# Nanobody variants against a bAvd-like domain-containing protein

Target, a bAvd-like domain-containing protein: MEGKQDELFTGPTLQKIEDMMEYAYPVLQQFPKSEKFAMAADIKLVMDVMLEKAVEAQKKYFKKTTLQELDIANTKLQHYLRVAFRLRFVSMHKYEVWSKQLVEIGKLLGSWLNTVKANSKT

Starting nanobody binder, numbered sequentially along the chain: EVQLLESGGGEVQPGGSLRLSCAASGFTFSSYPMSWYRQAPGKQREWVSVILSDGSTVYAESVKGRFTISRDNAKNTLYLQMSSLRAEDTAVYYCAKGRAPGDDGPGYWGQGTLVTVKP

Predicted structure:
């Protein structure tokens, strides 16, 4: 009966999403003012979906669909970031850093999804 | 029954190195992602690093470049090589296993091993 607890923790996926958002918000503040209520806002909404789905996945018993939606949002954000870079809203360095964080999140989601598929007849 | 036993903690000077070990039993070790967490006095337990079943590694930003997670599936052992240690790394370090293969939330913990970085 040692070492087992359902303590309230931020798991790796949620932690990396939070770290990514912490990096992203200052970058978004440097977008053109014309994008404040356009692309920058759309990116913030995608990040909010990612945060929501990560929390949801920790709370729900059946989480395959939630993780798939999170993975789709992560992929969508990678595409938004590539477009923002091509439009010169994001410097090369900031693009590389932010993109690497999204790739790391994708690795965690891939592993989690593989487990859910392997275990789930649910 | 799942058992996780951390070892290798101790006192070290800033800039020093330590290697933590976690001996695992009671489950198919190679099928699970394994994590290290840490808890400083008066603080929440925080995630440090994970190694996935395919060998891929991911790190918290605070330790990236300084800590290396690894596993030896033949010995059912998880490792954390810590280098360039700082005062803020002082904590009890916990080995963690998810409730199911690939579940990245902790389901089982070891007893912890104390790492103290003396100022």
């Amino acid at each position: 009966m040692e070492g087992k607890q359902d303590e309230l923790f931020t798991g790796p996926t949620l932690q990396k999403i939070e770290d990514m958002m912490e990096y992203a918000y200052p970058v978004l503040q440097q977008f053109p003012k014309s994008e404040k209520f356009a692309m920058a806002a759309d990116i913030k909404l995608v990040m909010d979906v990612m945060l929501e789905k990560a929390v949801e996945a920790q709370k729900k018993y059946f989480k395959k669909t939630t993780l798939q939606e999170l993975d789709i949002a992560n992929t969508k954000l990678q595409h938004y970031l590539r477009v923002a870079f091509r439009l010169r809203f994001v410097s090369m360095h900031k693009y590389e850093v932010w993109s690497k964080q999204l790739v790391e999140i994708g690795k965690l989601l891939g592993s989690w999804l593989n487990t859910v598929k392997a275990n789930s007849k649910t | 029954e799942v058992q996780l036993l951390e070892s290798g903690g101790g006192e070290v000077q800033p800039g020093g190195s330590l290697r933590l070990s976690c001996a695992a039993s009671g489950f198919t070790f190679s099928s699970y992602p394994m994590s290290w967490y840490r808890q400083a006095p008066g603080k929440q337990r925080e995630w440090v690093s994970v190694i996935l079943s395919d060998g891929s590694t991911v790190y918290a930003e605070s330790v990236k470049g300084r800590f290396t997670i690894s596993r030896d599936n033949a010995k059912n052992t998880l490792y954390l090589q810590m280098s360039s240690l700082r005062a803020e790394d002082t904590a009890v370090y916990y080995c963690a296993k998810g409730r199911a293969p690939g579940d990245d939330g902790p389901g089982y913990w070891g007893q912890g091993t104390l790492v103290t970085v003396k100022p």

All structures and binding changes here are computed predictions, not laboratory measurements.

## Candidate 1

Problem: Is the binder predicted to bind the target better with P106->M?

Solution: Yes, better. In the starting template, P106 of CDR3 rests against target F9. Methionine makes no lasting contact of its own, and the binder shifts on the target. Removing the proline ring may let the loop settle more comfortably, but the contacts do not explain the gain. This candidate becomes the template.

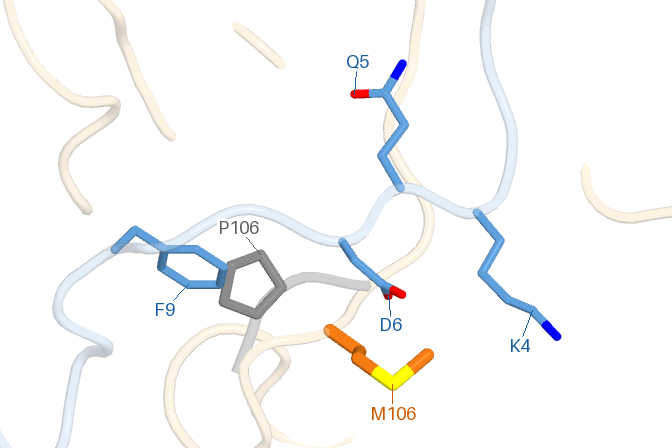
P106->M near target K4, Q5, D6 and F9, with the old side chain in gray, the new one in orange and target residues in blue. Throughout, dashed lines are the polar contacts of just the one model drawn; the text counts only contacts that most of the models share.

## Candidate 2

Problem: Rate G105->E: helps, hurts, or neutral?

Solution: Neutral, by prediction. Neither glycine nor glutamate at this CDR3 position holds a contact with the target, so the added charge appears to find no partner. The template keeps G105.

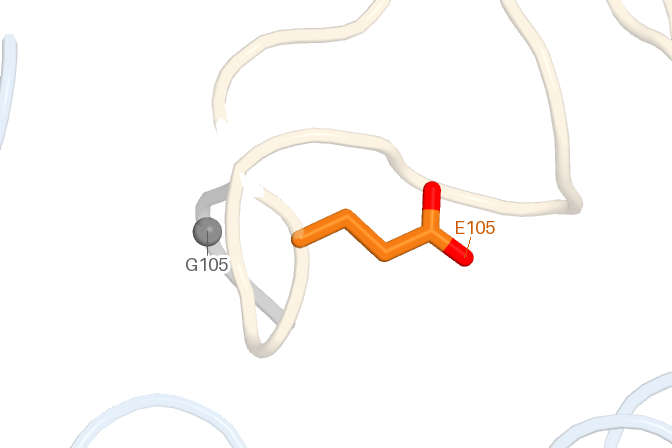
G105->E, with the old binder laid onto the new pose and no target residue near enough to draw.

## Candidate 3

Problem: What happens to binding if we go with Y108->S?

Solution: Predicted binding gets weaker. Neither residue at this CDR3 position steadily touches the target, yet the binder moves. Its V50 and D104 come to rest on target P12, its L52 trades target K107 for L108, and its E61 stops packing against target D19. The tyrosine may act indirectly, by supporting the loop's shape, and it stays in the template.

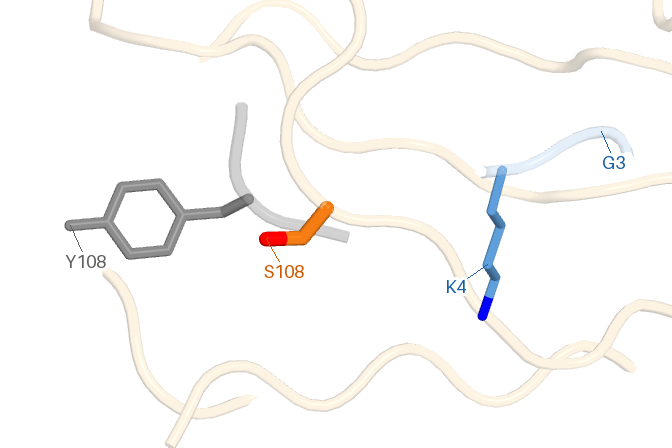
Y108->S, shown with target G3 and K4.

## Candidate 4

Problem: What's the verdict on Y108->N?

Solution: Unfavourable, with weaker predicted binding. Asparagine, like the tyrosine it replaces, has no stable target partner, so contacts offer no explanation. Both small polar replacements fare worse, which suggests that the aromatic ring has a structural role within the binder. Y108 stays.

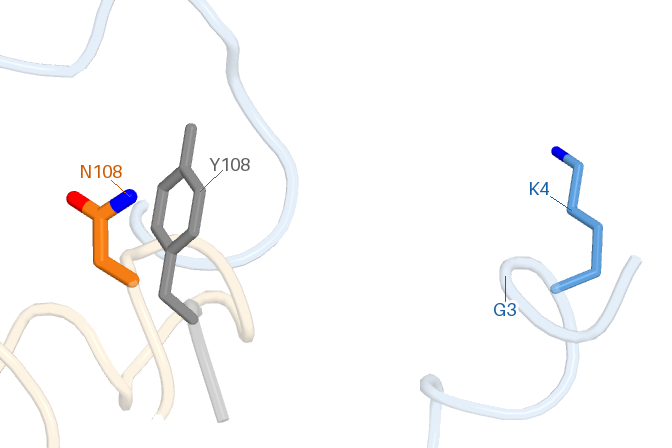
Y108->N, shown with target G3 and K4.

## Candidate 5

Problem: Does the binder bind the target better with D104->L?

Solution: No, it is predicted to bind worse. In the starting design, D104 of CDR3 lies against target P12 and W112 and hydrogen-bonds to T13, but in the present template it has no firm contact. Leucine reaches target T115 as the pose changes. That new hydrophobic contact may not repay the cost of rearranging the loop. D104 is retained.

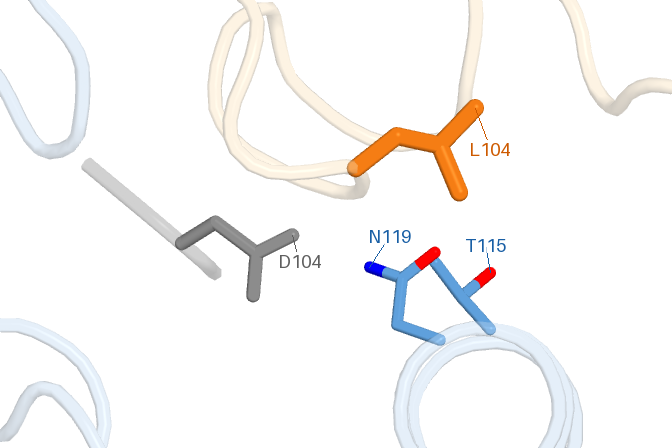
D104->L beside target T115 and N119, with the old binder laid onto the new pose.

## Candidate 6

Problem: Rate D103->M: helps, hurts, or neutral?

Solution: It hurts predicted binding. D103 of CDR3 only grazes target W112, whereas the long, flexible methionine lies against target F9, G11 and Q58. The binder also moves, and its E61 loses its packing against target D19. The added contacts plausibly come at the price of a poorer overall fit, and the template is unchanged.

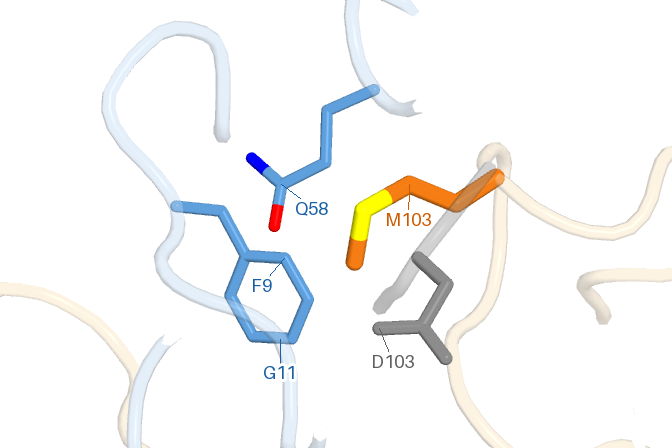
D103->M among target F9, G11 and Q58, with the old binder superimposed on the new pose.

## Candidate 7

Problem: What happens to binding if we go with V58->G?

Solution: It is predicted to get much weaker. V58 of CDR2 nestles against target K16, E104 and L108, where the leucine and the carbon stems of the charged residues can accommodate a small hydrophobic group. Glycine gives up all of this packing.

The binder then shifts: its P33 and L52 meet target W112, its V50 meets target P12, and L52 leaves target K107. These new contacts apparently cannot replace the valine, which stays.

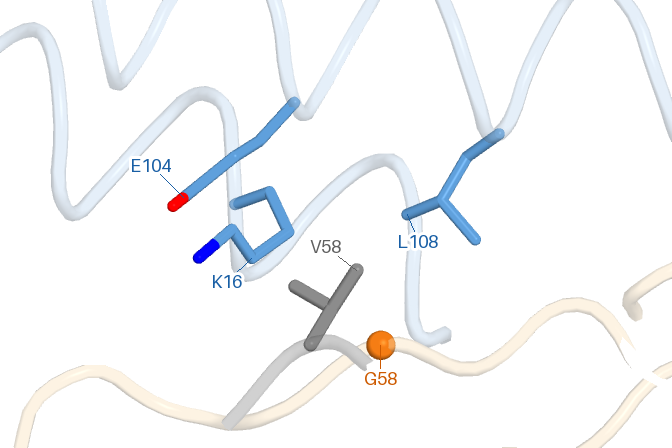
V58->G facing target K16, E104 and L108.

## Candidate 8

Problem: What's the verdict on G105->W?

Solution: Unfavourable, with weaker binding expected. Like glycine, tryptophan finds no lasting target contact from this CDR3 position, and the pose changes. The bulky ring may disturb the loop while offering no packing in return. The template keeps G105.

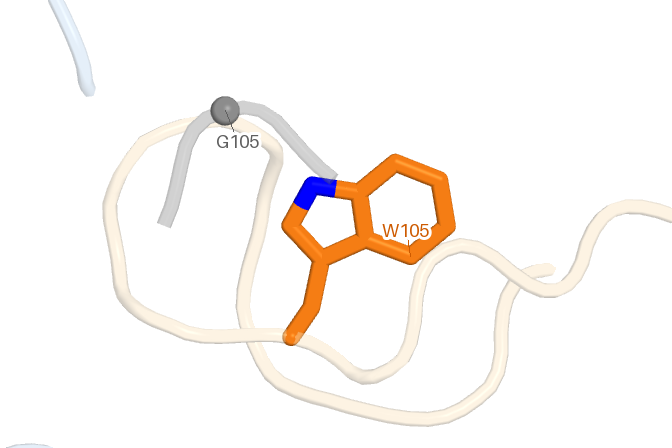
G105->W, with the old binder laid onto the new pose and no target residue within drawing range.

## Candidate 9

Problem: Does the binder bind the target better with Y59->D?

Solution: No, the prediction is about the same. Y59 of CDR2 forms a backbone hydrogen bond with target K16, and aspartate preserves it. A main-chain bond needs no particular side chain, which probably explains the tolerance. Binder R99 also gains packing against target L108, without evident benefit. The mutation is not carried forward.

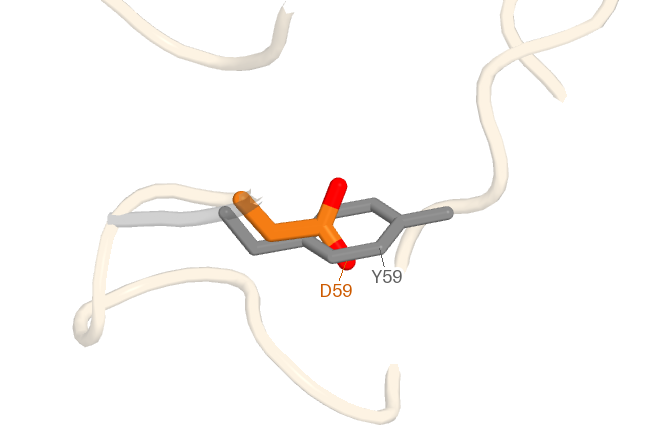
Y59->D, with no target residue near enough to draw.

## Candidate 10

Problem: Rate P33->D + A100->N: helps, hurts, or neutral?

Solution: The pair helps predicted binding. In CDR1, P33 only brushes target S111, while aspartate hydrogen-bonds to it, a natural pairing for a carboxylate and a serine. In CDR3, A100 has no steady partner, while asparagine lightly touches target G11, P12 and W112.

Elsewhere, binder W47 gains packing against target G11, and binder R99 and D104 gain hydrogen bonds to target T115 and N119, respectively. Binder E61 loses its packing against target D19, and binder K64 its salt bridge to target E104. This comparison cannot divide the credit between the mutations, and both enter the template alongside M106.

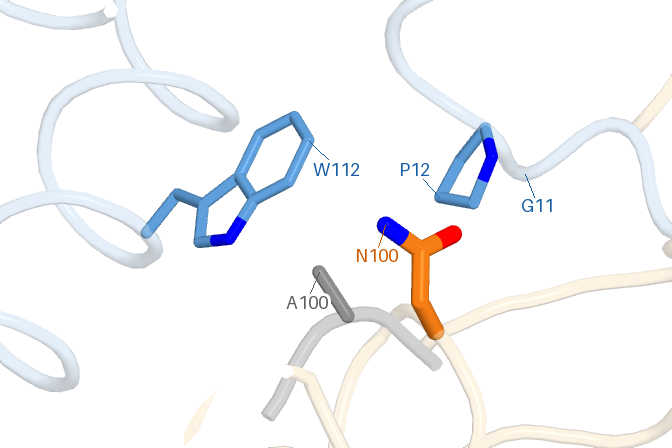
A100->N near target G11, P12 and W112.

## Candidate 11

Problem: What happens to binding if we go with G105->T?

Solution: Nothing really; predicted binding is roughly unchanged. Threonine, like glycine, does not settle against the target from this CDR3 position. The hydrogen bond from binder D104 to target N119 disappears, which suggests that it contributes little. The template stays as it is.

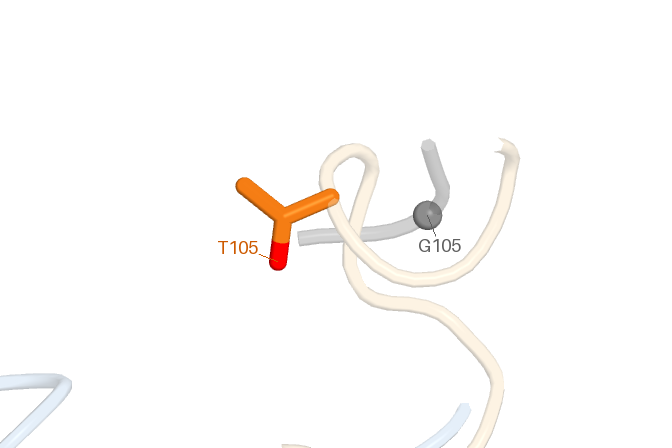
G105->T, with the old binder superimposed on the new pose and no target residue close enough to show.

## Candidate 12

Problem: What's the verdict on V58->N?

Solution: Unfavourable, with weaker modelled binding. The CDR2 valine's packing against target K16, E104 and L108 gives way to a hydrogen bond with K16, and binder D104 loses its bond to target N119. A polar amide must shed water to enter this site, and the new bond probably does not make up for the lost hydrophobic fit. V58 stays.

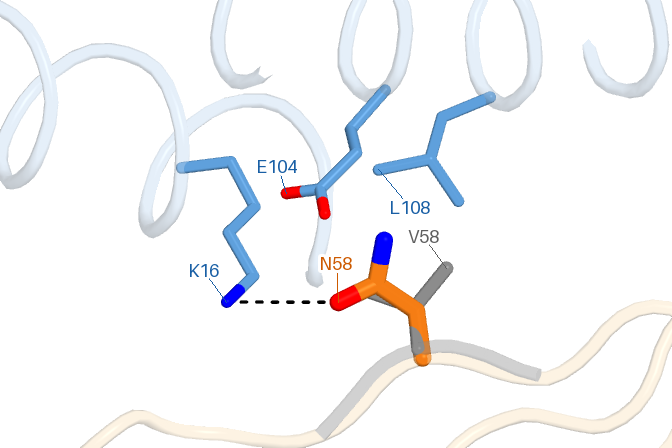
V58->N facing target K16, E104 and L108.

## Candidate 13

Problem: Does the binder bind the target better with D33->L?

Solution: No, it is predicted to bind far worse. Leucine's side chain cannot make the CDR1 aspartate's hydrogen bond to target S111, and it merely skims that residue. As the binder moves, its W47 leaves target G11 and its R99 loses the bond to target T115, while its E61 gains packing and a backbone hydrogen bond with target D19. Because binder N100 is still present, the result indicates that D33 matters in its own right. The template keeps it.

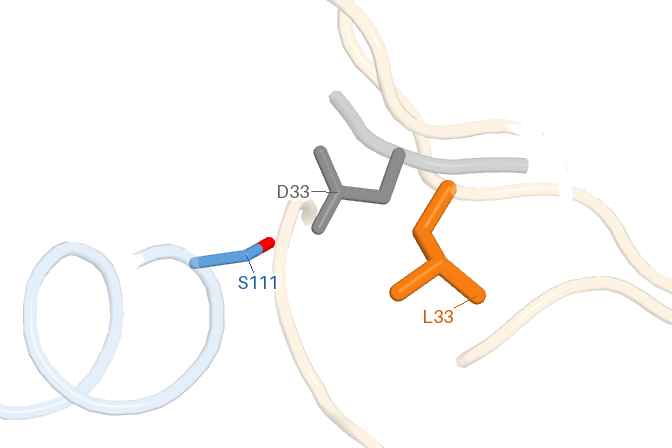
D33->L beside target S111.

## Candidate 14

Problem: Rate D33->F + D103->L: helps, hurts, or neutral?

Solution: The pair hurts predicted binding badly. In CDR1, phenylalanine lies against target S111 without the aspartate's hydrogen bond. In CDR3, leucine presses on target W112, where D103 only grazes W112 and T115.

The pose changes, restoring the salt bridge from binder K64 to target E104 but removing the contacts of binder W47 with target G11 and binder R99 with target T115. Losing D33 is a likely cause given candidate 13, though the share of each mutation is unknown. Neither is kept.

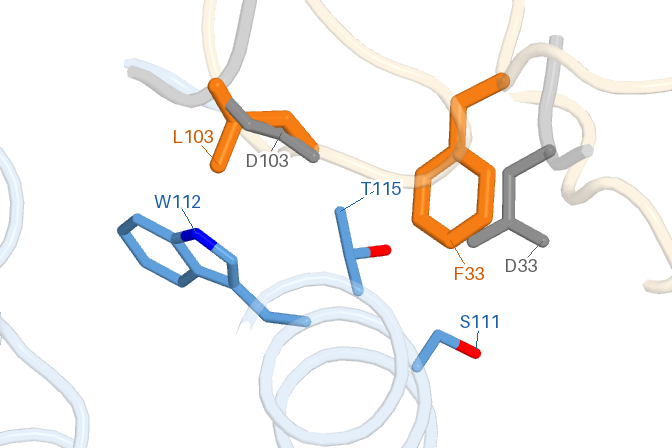
D33->F + D103->L with target S111, W112 and T115.

## Candidate 15

Problem: What happens to binding if we go with V58->T?

Solution: Computed binding gets weaker. Threonine has nearly the shape of valine, with a hydroxyl replacing a methyl. At this CDR2 position it still lies against target K16 and E104 and adds a hydrogen bond to E104, but it loses target L108. Binder R99 also gains a hydrogen bond to target S111. Glycine, asparagine and threonine all give up target L108, so that hydrophobic contact seems worth more than an added polar bond. V58 stays.

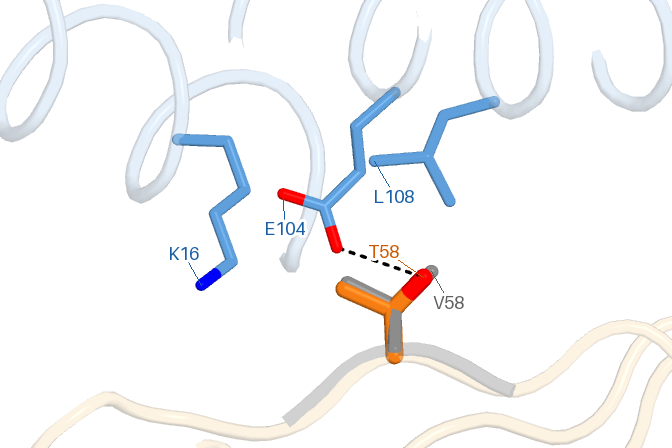
V58->T facing target K16, E104 and L108.

## Candidate 16

Problem: What's the verdict on D33->S?

Solution: Strongly unfavourable, with much weaker predicted binding. Serine can form hydrogen bonds, yet from this CDR1 position it only brushes target S111. The binder shifts, again losing its W47 contact with target G11 and its R99 bond to target T115, while its K64 pairs with target E104 and its D104 meets target P12. Polarity alone appears insufficient, and aspartate's reach or charge probably matters. D33 stays.

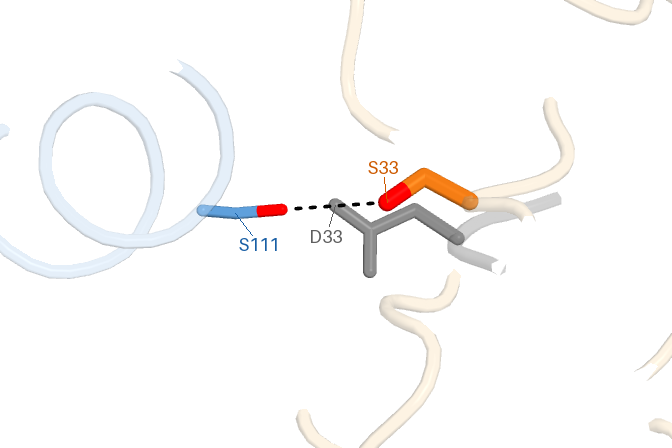
D33->S beside target S111.

## Candidate 17

Problem: Does the binder bind the target better with G105->I?

Solution: Yes, it is predicted to bind better. Where the CDR3 glycine has no stable contact, isoleucine fits against target Q58 and W112. Glutamate, tryptophan and threonine all miss this surface, so a medium-sized hydrophobic group seems to suit it, although the first two are compared on an earlier template.

The pose adjusts: binder E61 gains packing and a backbone hydrogen bond with target D19, and binder K64 regains its salt bridge to target E104. Binder W47 leaves target G11 and binder R99 loses its bond to target T115, just as with the D33 replacements, so those losses alone are unlikely to explain the earlier declines. This candidate becomes the template.

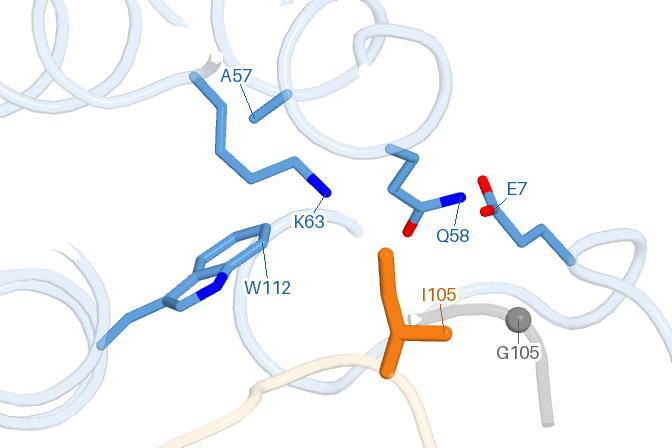
G105->I among target E7, A57, Q58, K63 and W112, with the old binder laid onto the new pose.

## The resulting design

Candidate 17 is the best overall, carrying P33->D + A100->N + G105->I + P106->M. It is predicted to bind far better than the start, and its interface is modelled with confidence.

Final sequence: EVQLLESGGGEVQPGGSLRLSCAASGFTFSSYDMSWYRQAPGKQREWVSVILSDGSTVYAESVKGRFTISRDNAKNTLYLQMSSLRAEDTAVYYCAKGRNPGDDIMGYWGQGTLVTVKP

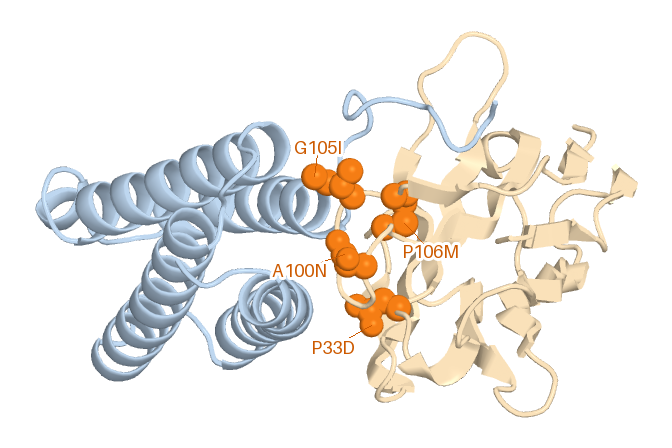
The whole final complex, with the target in pale blue, the binder in pale orange and the side chains that differ from the start as orange spheres.

## What this target wants from a binder

The predictions most strongly favor aspartate at binder position 33, hydrogen-bonded to target S111, and a compact hydrophobic valine at position 58, against target K16, E104 and L108. In CDR3 they favor isoleucine at 105, against target Q58 and W112, and methionine over proline at 106. They also favor keeping binder D103, Y108 and D104, the last of which hydrogen-bonds to target T13 and lies against P12 and W112 in the final model. Binder N100 meets target T115 and N119, but its separate contribution is untested.

Other modelled contacts come from binder positions that no candidate varies. Framework W47 lies against target P12, Q15 and K16, framework R45 and W109 against target F9, and L52 of CDR2 against target K107 and S111. Binder E61 and K64 form salt bridges with target K16 and E104, respectively.

Binder position 59 bonds through its backbone and tolerates aspartate. Elsewhere in the binder, the predictions argue against hydrophobic residues or serine at 33, glycine or polar residues at 58, hydrophobic replacements at 103 and 104, tryptophan at 105, and small polar residues at 108. An added contact is no guarantee of better predicted binding, so each mutation is best judged by its effect on the whole interface.